Substitutions in a minibinder against a Chryseobacterium four helix bundle protein

The target was a four helix bundle protein from Chryseobacterium soldanellicola.

Target sequence: MVVNSFTLDMSYTKLDIYNTSFELFIETHRLTFKLPKHETYELGSQLRRSSDSVVTNIVEGYGRKTYKGELIRFSVYSQGSCDETVCHLSKLAILYPELNSEFKNKAEQYQLLGGKINNFIKYVQLSWRS

Starting binder sequence: SEAEELIKALERMLQRLARQLARAKAEAEDDDDDDDEEEIAFIEAMMKFVMPVIRELEEELES

Backbone model:
Amino acid sequence: MVVNSFTLDMSYTKLDIYNTSFELFIETHRLTFKLPKHETYELGSQLRRSSDSVVTNIVEGYGRKTYKGELIRFSVYSQGSCDETVCHLSKLAILYPELNSEFKNKAEQYQLLGGKINNFIKYVQLSWRS
Amino acid sequence: SEAEELIKALERMLQRLARQLARAKAEAEDDDDDDDEEEIAFIEAMMKFVMPVIRELEEELES
Repeated sequence: MVVNSFTLDMSYTKLDIYNTSFELFIETHRLTFKLPKHETYELGSQLRRSSDSVVTNIVEGYGRKTYKGELIRFSVYSQGSCDETVCHLSKLAILYPELNSEFKNKAEQYQLLGGKINNFIKYVQLSWRS
Repeated sequence: SEAEELIKALERMLQRLARQLARAKAEAEDDDDDDDEEEIAFIEAMMKFVMPVIRELEEELES
């Protein structure tokens, strides 16, 4: 009996990307409240918004299963939100040396997530041919 | 507070997912196929991951 590994890999990949993005959002959200109060509600708010957008775009893209172009479009939006999130984390790492390792670690995790999303986009483009 | 803000964000996410699930189920009743079932399962999996996090945050507020 041969299991269709293509279908299993795609479903697993989507769930892995979602779970990773969700966990990173939670952790990043909590991390922003370690900032001084004024920053928690300035750059912290921007960081929370961009990290939430990573998840939200993944959710929107999956709900468009019949349209390859829309799946790719929202995946690209999520990738852009990953880049924005890395930018915010990198700025905070510089501004708050006492939290540098935490912000750098989170930035690295978002960079890896962005890479997963990029690979997913390429996989969809090659596999669907439309 | 931190926990309250995060709960509100997660509740909004659940509301969005619930609407997507209802739509996906309605569409499946019209032309039920493998893609419909796959979408439903994925949305359910996403919602299932969110619920325990809300519960844990609510416990933090009570403690």

All structures and outcomes described here were predicted by computation, and none was measured.

Trial 1. A3V+L10A+E27D+E39A greatly improved the modelled interface over the starting design, and this variant became the template, the design on which further substitutions were made. On the binder's first helix, L10 had rested against target F22 and I26, whereas A10 only grazed F22. On its second helix, position 39 shifted from target K65 to R64, while binder D33 gained a salt bridge to K65. Binder positions 3 and 27 made no stable target contact. Smaller side chains may have let the binder settle better, but no substitution was tested alone.

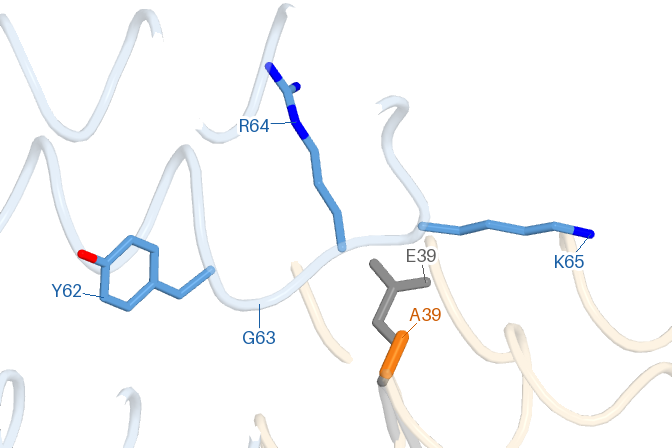
E39A near target R64 and K65, with the old side chain gray, the new one orange and target residues blue. In every panel, a dashed line is a polar contact in that particular model; the discussion ignores those that don't recur across predictions.

Trial 2. E2R+L6V+A9V+L17Y made predicted binding much weaker, and the template was kept. The original residues had met target F25, I26, H29, R30, F33 and V59. The variant docked differently, with V6 against target S90, V9 against Q111 and Y17 hydrogen-bonded to D83. Changing so much of the first helix's contact face probably spoiled its fit to the original site.

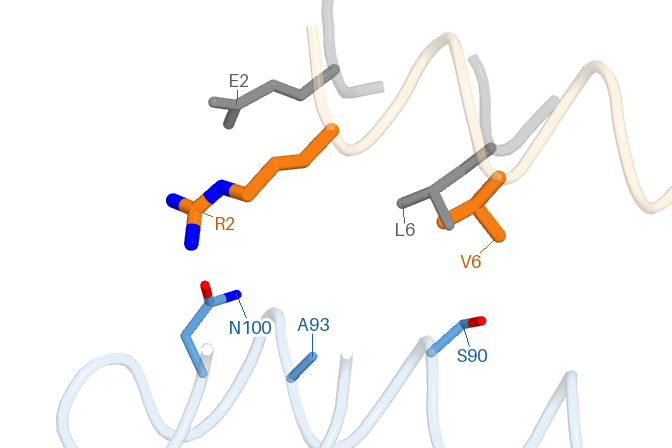
L6V and E2R near target S90, A93 and N100, with the old binder overlaid on the new pose.

Trial 3. With M13Q+Q20R+E38L+E60F, the modelled interface deteriorated sharply. The variant could not be placed reliably, so its contacts were unknown. In the template, binder M13 lay against target F22 and V55, and binder E60 paired with target R30. A polar amide on that hydrophobic patch and the loss of the charge pair were both plausible costs.

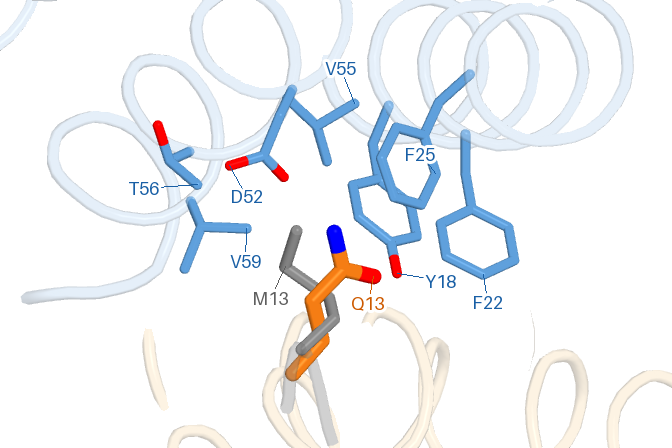
M13Q overlaid on the template's pose, near target F22, F25 and V55.

Trial 4. L6G+E38K gave far weaker predicted binding, with no dependable docking position. Binder L6 had nestled among target I26, H29, R30 and F33, while binder E38 only brushed target T7. Glycine removes the side chain and tends to destabilize helices, making L6G the likelier cause, though the charge reversal may have contributed.

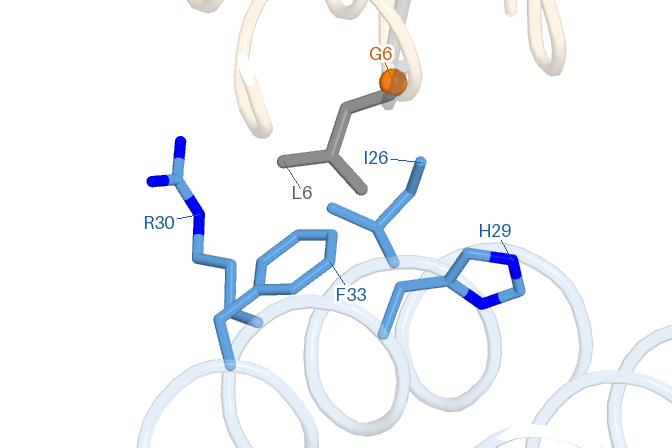
L6G overlaid on the template's pose, among target I26, H29, R30 and F33.

Trial 5. After A9M+V53L, the modelled interface deteriorated. Binder M9 touched target F25, as alanine had, so its extra length brought no new partner. Binder position 53 kept target F22 but lost I26. Elsewhere, gains such as a salt bridge from binder E2 to target R30 came with losses such as binder L6 leaving target F33, suggesting that the larger side chains shifted the fit.

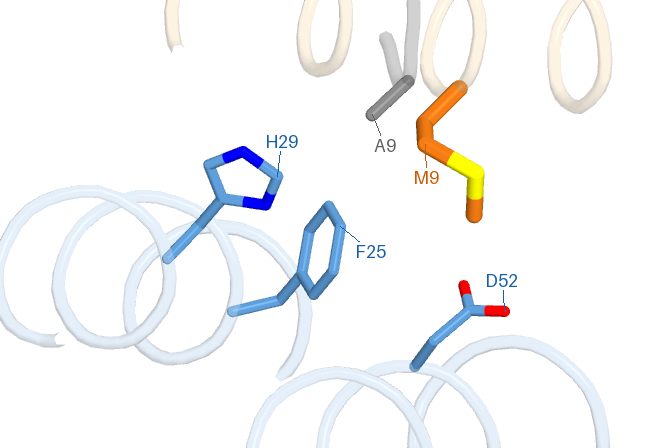
A9M beside target F25, H29 and D52.

Trial 6. Q20S+E60I weakened predicted binding. Binder Q20 had lain against target V59 and G63 and hydrogen-bonded to the V59 backbone, and the shorter serine scarcely reached either residue. Isoleucine at binder position 60 gave up the salt bridge to target R30 and found no lasting partner. Either lost polar interaction could have explained the result.

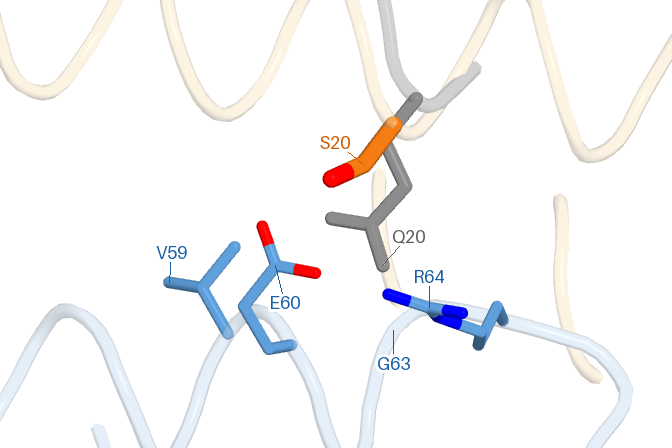
Q20S beside target V59 and G63.

Trial 7. L6V+A10I also left predicted binding weaker than the template's. Binder V6 retained target I26 but no longer reached H29, R30 or F33. Binder I10 restored the contacts with target F22 and I26 that leucine had made in the starting design. Added bulk at position 10 apparently could not replace reach at position 6.

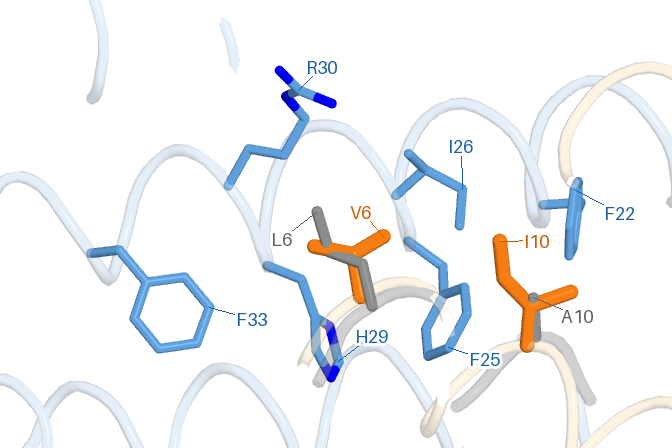
L6V and A10I near target F22, I26, H29, R30 and F33.

Trial 8. Under E2L+A10P+F42Y+E60D, the modelled interface deteriorated severely, and no trustworthy bound arrangement emerged. Proline probably disrupted the first helix, since it cannot donate a backbone hydrogen bond. Binder F42 also gained a hydroxyl where it had met target K14, L15 and Y62, and the acid paired with target R30 was shortened. These effects could not be separated.

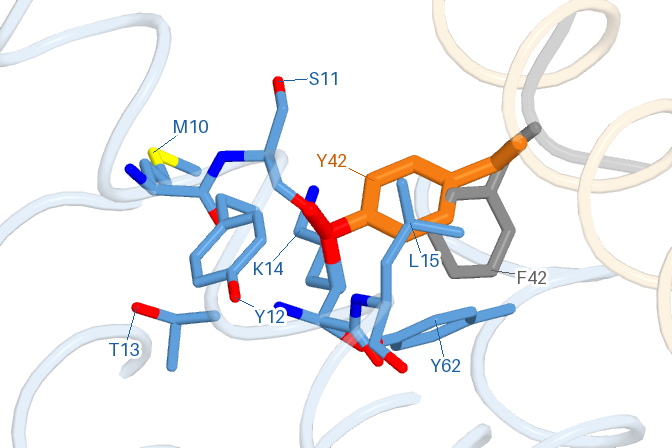
F42Y beside target K14, L15 and Y62.

Trial 9. E2Q+D36W+V53D+L57I made predicted binding far weaker and left the binder's placement uncertain. Binder V53 had sat against target F22 and I26, a nonpolar surface where burying an aspartate would be costly. D36W also removed an acid that had paired with target K65. Either could have hurt more than the milder substitutions at binder positions 2 and 57.

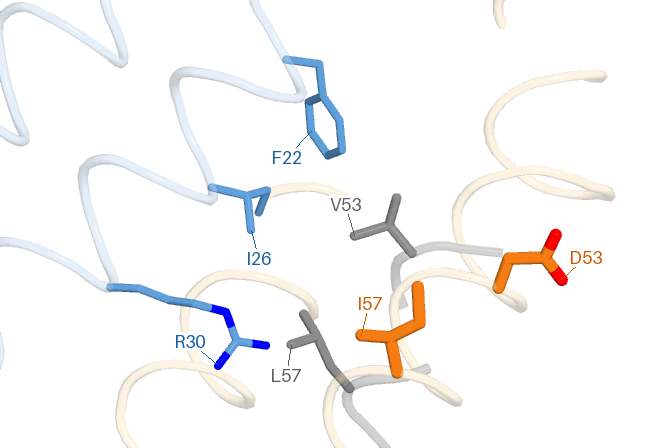
V53D and L57I overlaid on the template's pose, near target F22, I26 and R30.

Trial 10. With L6I+F49V, the modelled interface improved, and the variant became the template. Binder I6 kept target I26, H29 and R30, and although it released F33, binder E5 picked up that ring. Binder V49 held target Y18 and F22 but gave up phenylalanine's contacts with N19 and E23. The contacts, mostly losses, did not explain the gain.

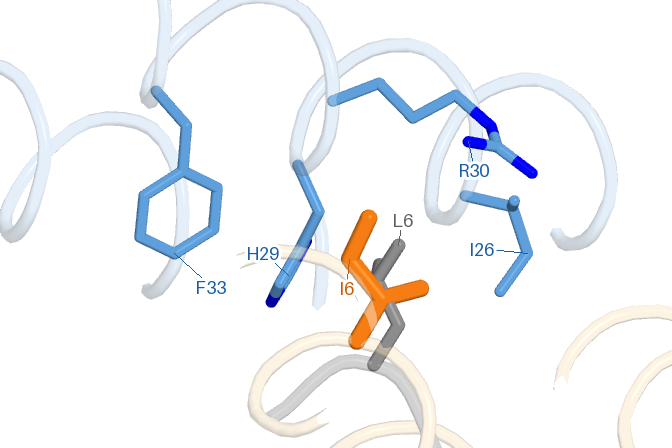
L6I among target I26, H29, R30 and F33.

Trial 11. I6V+A10I, made on the new template, gave much weaker predicted binding. As in trial 7, binder V6 reached only target I26, losing H29 and R30. Binder I10 pressed against target F22 and I26, and binder M13 gained target F22 and F25, but this did not compensate. Because the substitutions again came together, the cost could have lain with either.

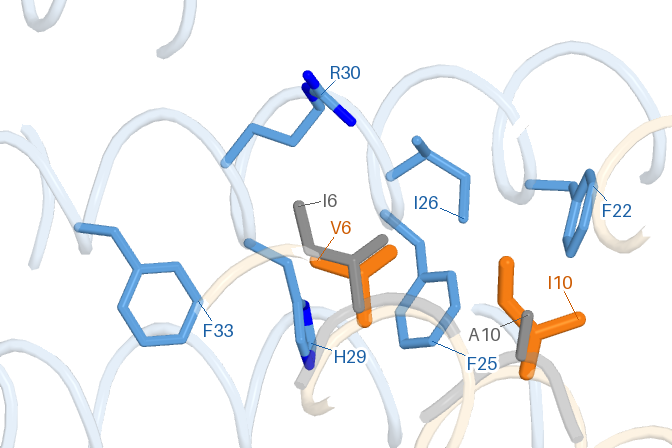
I6V and A10I near target F22, F25, I26, H29 and R30.

Trial 12. D35E+F42S caused the modelled interface to deteriorate. Either acid at binder position 35 lay against target K65. The binder's F42 ring, however, had covered target K14, L15 and Y62, while serine only skimmed K14 and Y62. Losing that broad nonpolar contact was the more likely cause.

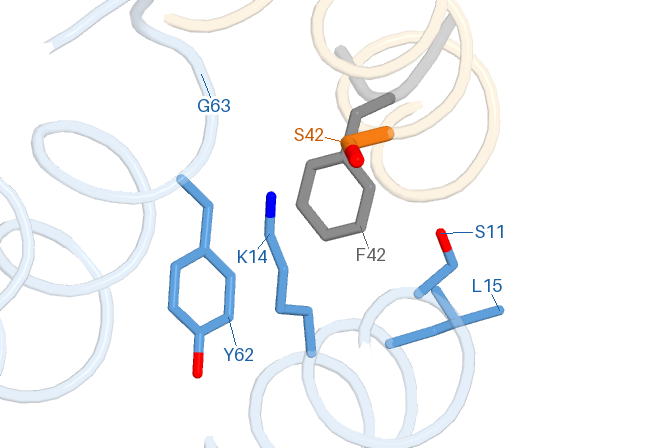
F42S beside target K14, L15 and Y62.

Trial 13. For A9L+V50I, predicted binding was far weaker. Binder L9 added target H29 to its contact with F25, binder I50 stayed on target F22, and binder E5 lost target F33. These modest changes did not readily explain so large a drop. Together with trial 5, they suggested that a bulky residue at position 9 might hold the helix away from the target.

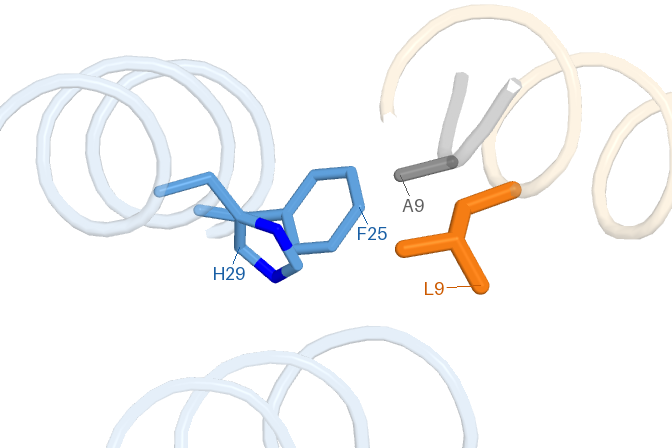
A9L beside target F25 and H29.

Trial 14. Following A9V+A39Y, the modelled interface deteriorated greatly. Binder Y39 lay against target G63 and R64 and hydrogen-bonded to the R64 backbone, where alanine had hardly made contact. Binder V9 stayed on target F25, but binder R16 and Q20 lost their packing against target T56 and V59, respectively. Added bulk at either position may have displaced the first helix.

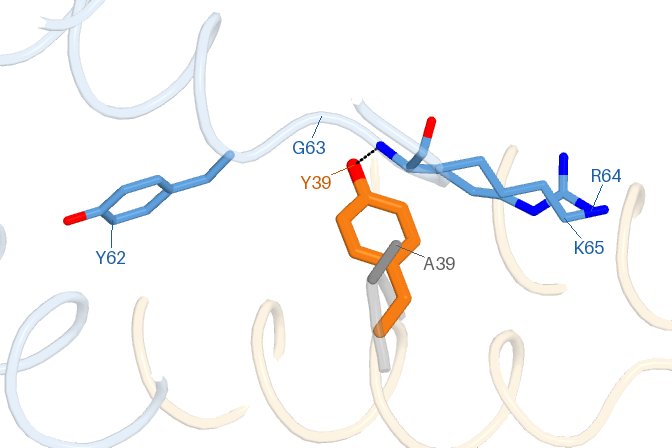
A39Y beside target G63, R64 and K65.

Trial 15. E5R+R16K+F42L+I43A weakened predicted binding substantially, and the variant had no reliable position on the target. In the template, binder E5 touched target F33, and binder R16 lay along target T56 and V59 while pairing with target E60. Binder F42 and I43 covered target K14, L15, Y62 and G63. Shrinking these neighbours plausibly loosened the second helix's hold, though lysine may also have been a poor stand-in for arginine.

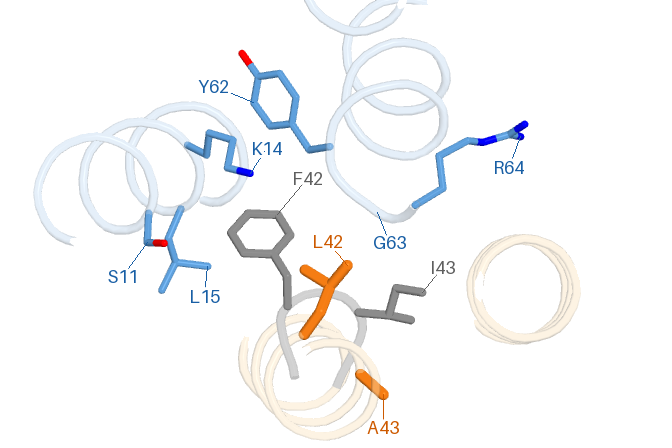
F42L and I43A overlaid on the template's pose, near target K14, L15, Y62 and G63.

Trial 16. Q20R+V50T made predicted binding stronger, and both substitutions were kept. Binder R20 traded glutamine's hydrogen bond to the target V59 backbone for a salt bridge with target E60, and lay against V59 and G63 despite the nearby positive charge of target R64. Binder T50, similar in shape to valine, stayed on target F22 and hydrogen-bonded to target Y18, which lost its bond to the binder's M46 backbone. Either new polar interaction may have supplied the gain.

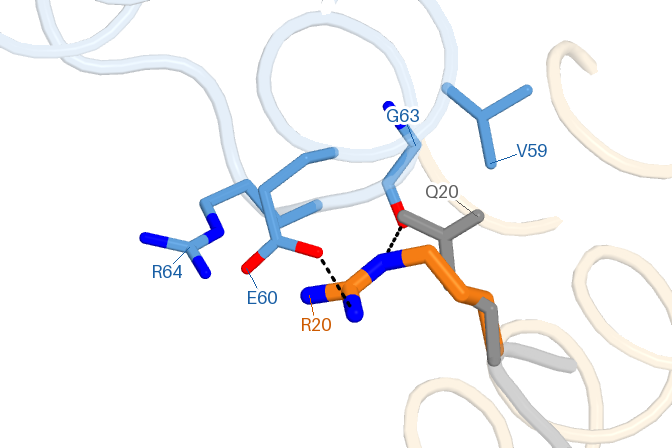
Q20R among target V59, E60, G63 and R64.

The best design came from trial 16 and carried A3V+L6I+A10 from L10A, together with Q20R+E27D+E39A+F49V+V50T. Its modelled interface was confidently predicted and greatly improved over the start.

Final binder sequence: SEVEEIIKAAERMLQRLARRLARAKADAEDDDDDDDEEAIAFIEAMMKVTMPVIRELEEELES

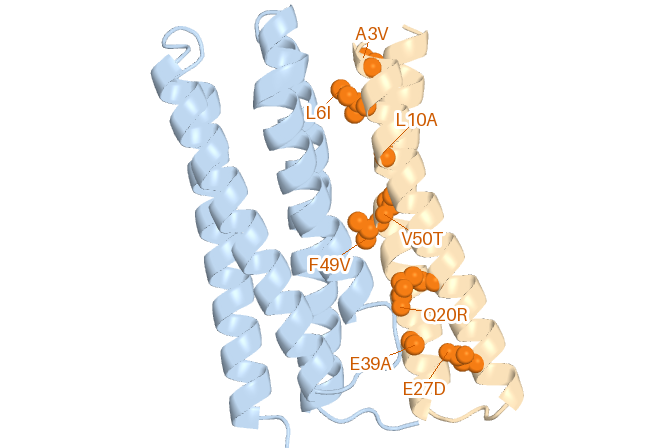
The final complex, with the target pale blue, the binder pale orange and side chains that differ from the start as orange spheres.

The predictions favored a largely hydrophobic binder face with carefully sized side chains. On the first helix, this meant isoleucine or leucine at position 6 against target I26 and R30, alanines at 9 and 10 near target F25 and F22, M13 against target F22 and V55, and L17 against target V59. On the second, it meant F42 against target K14, L15 and Y62, with compact V49, T50 and V53 along the surface around target Y18 and F22, where threonine also offered a hydrogen bond.

Around that face, the predictions favored complementary charges: binder D33 and D36 for target K65, binder E60 for target R30, and binder R20 for target E60. They disfavored variants that enlarged binder position 9 or 10, shortened position 6, replaced F42, put polar residues at 13 or 53, or introduced glycine or proline into the first helix. Added contacts alone did not ensure stronger predicted binding. Since every trial combined substitutions, each preference for a single position remains an inference.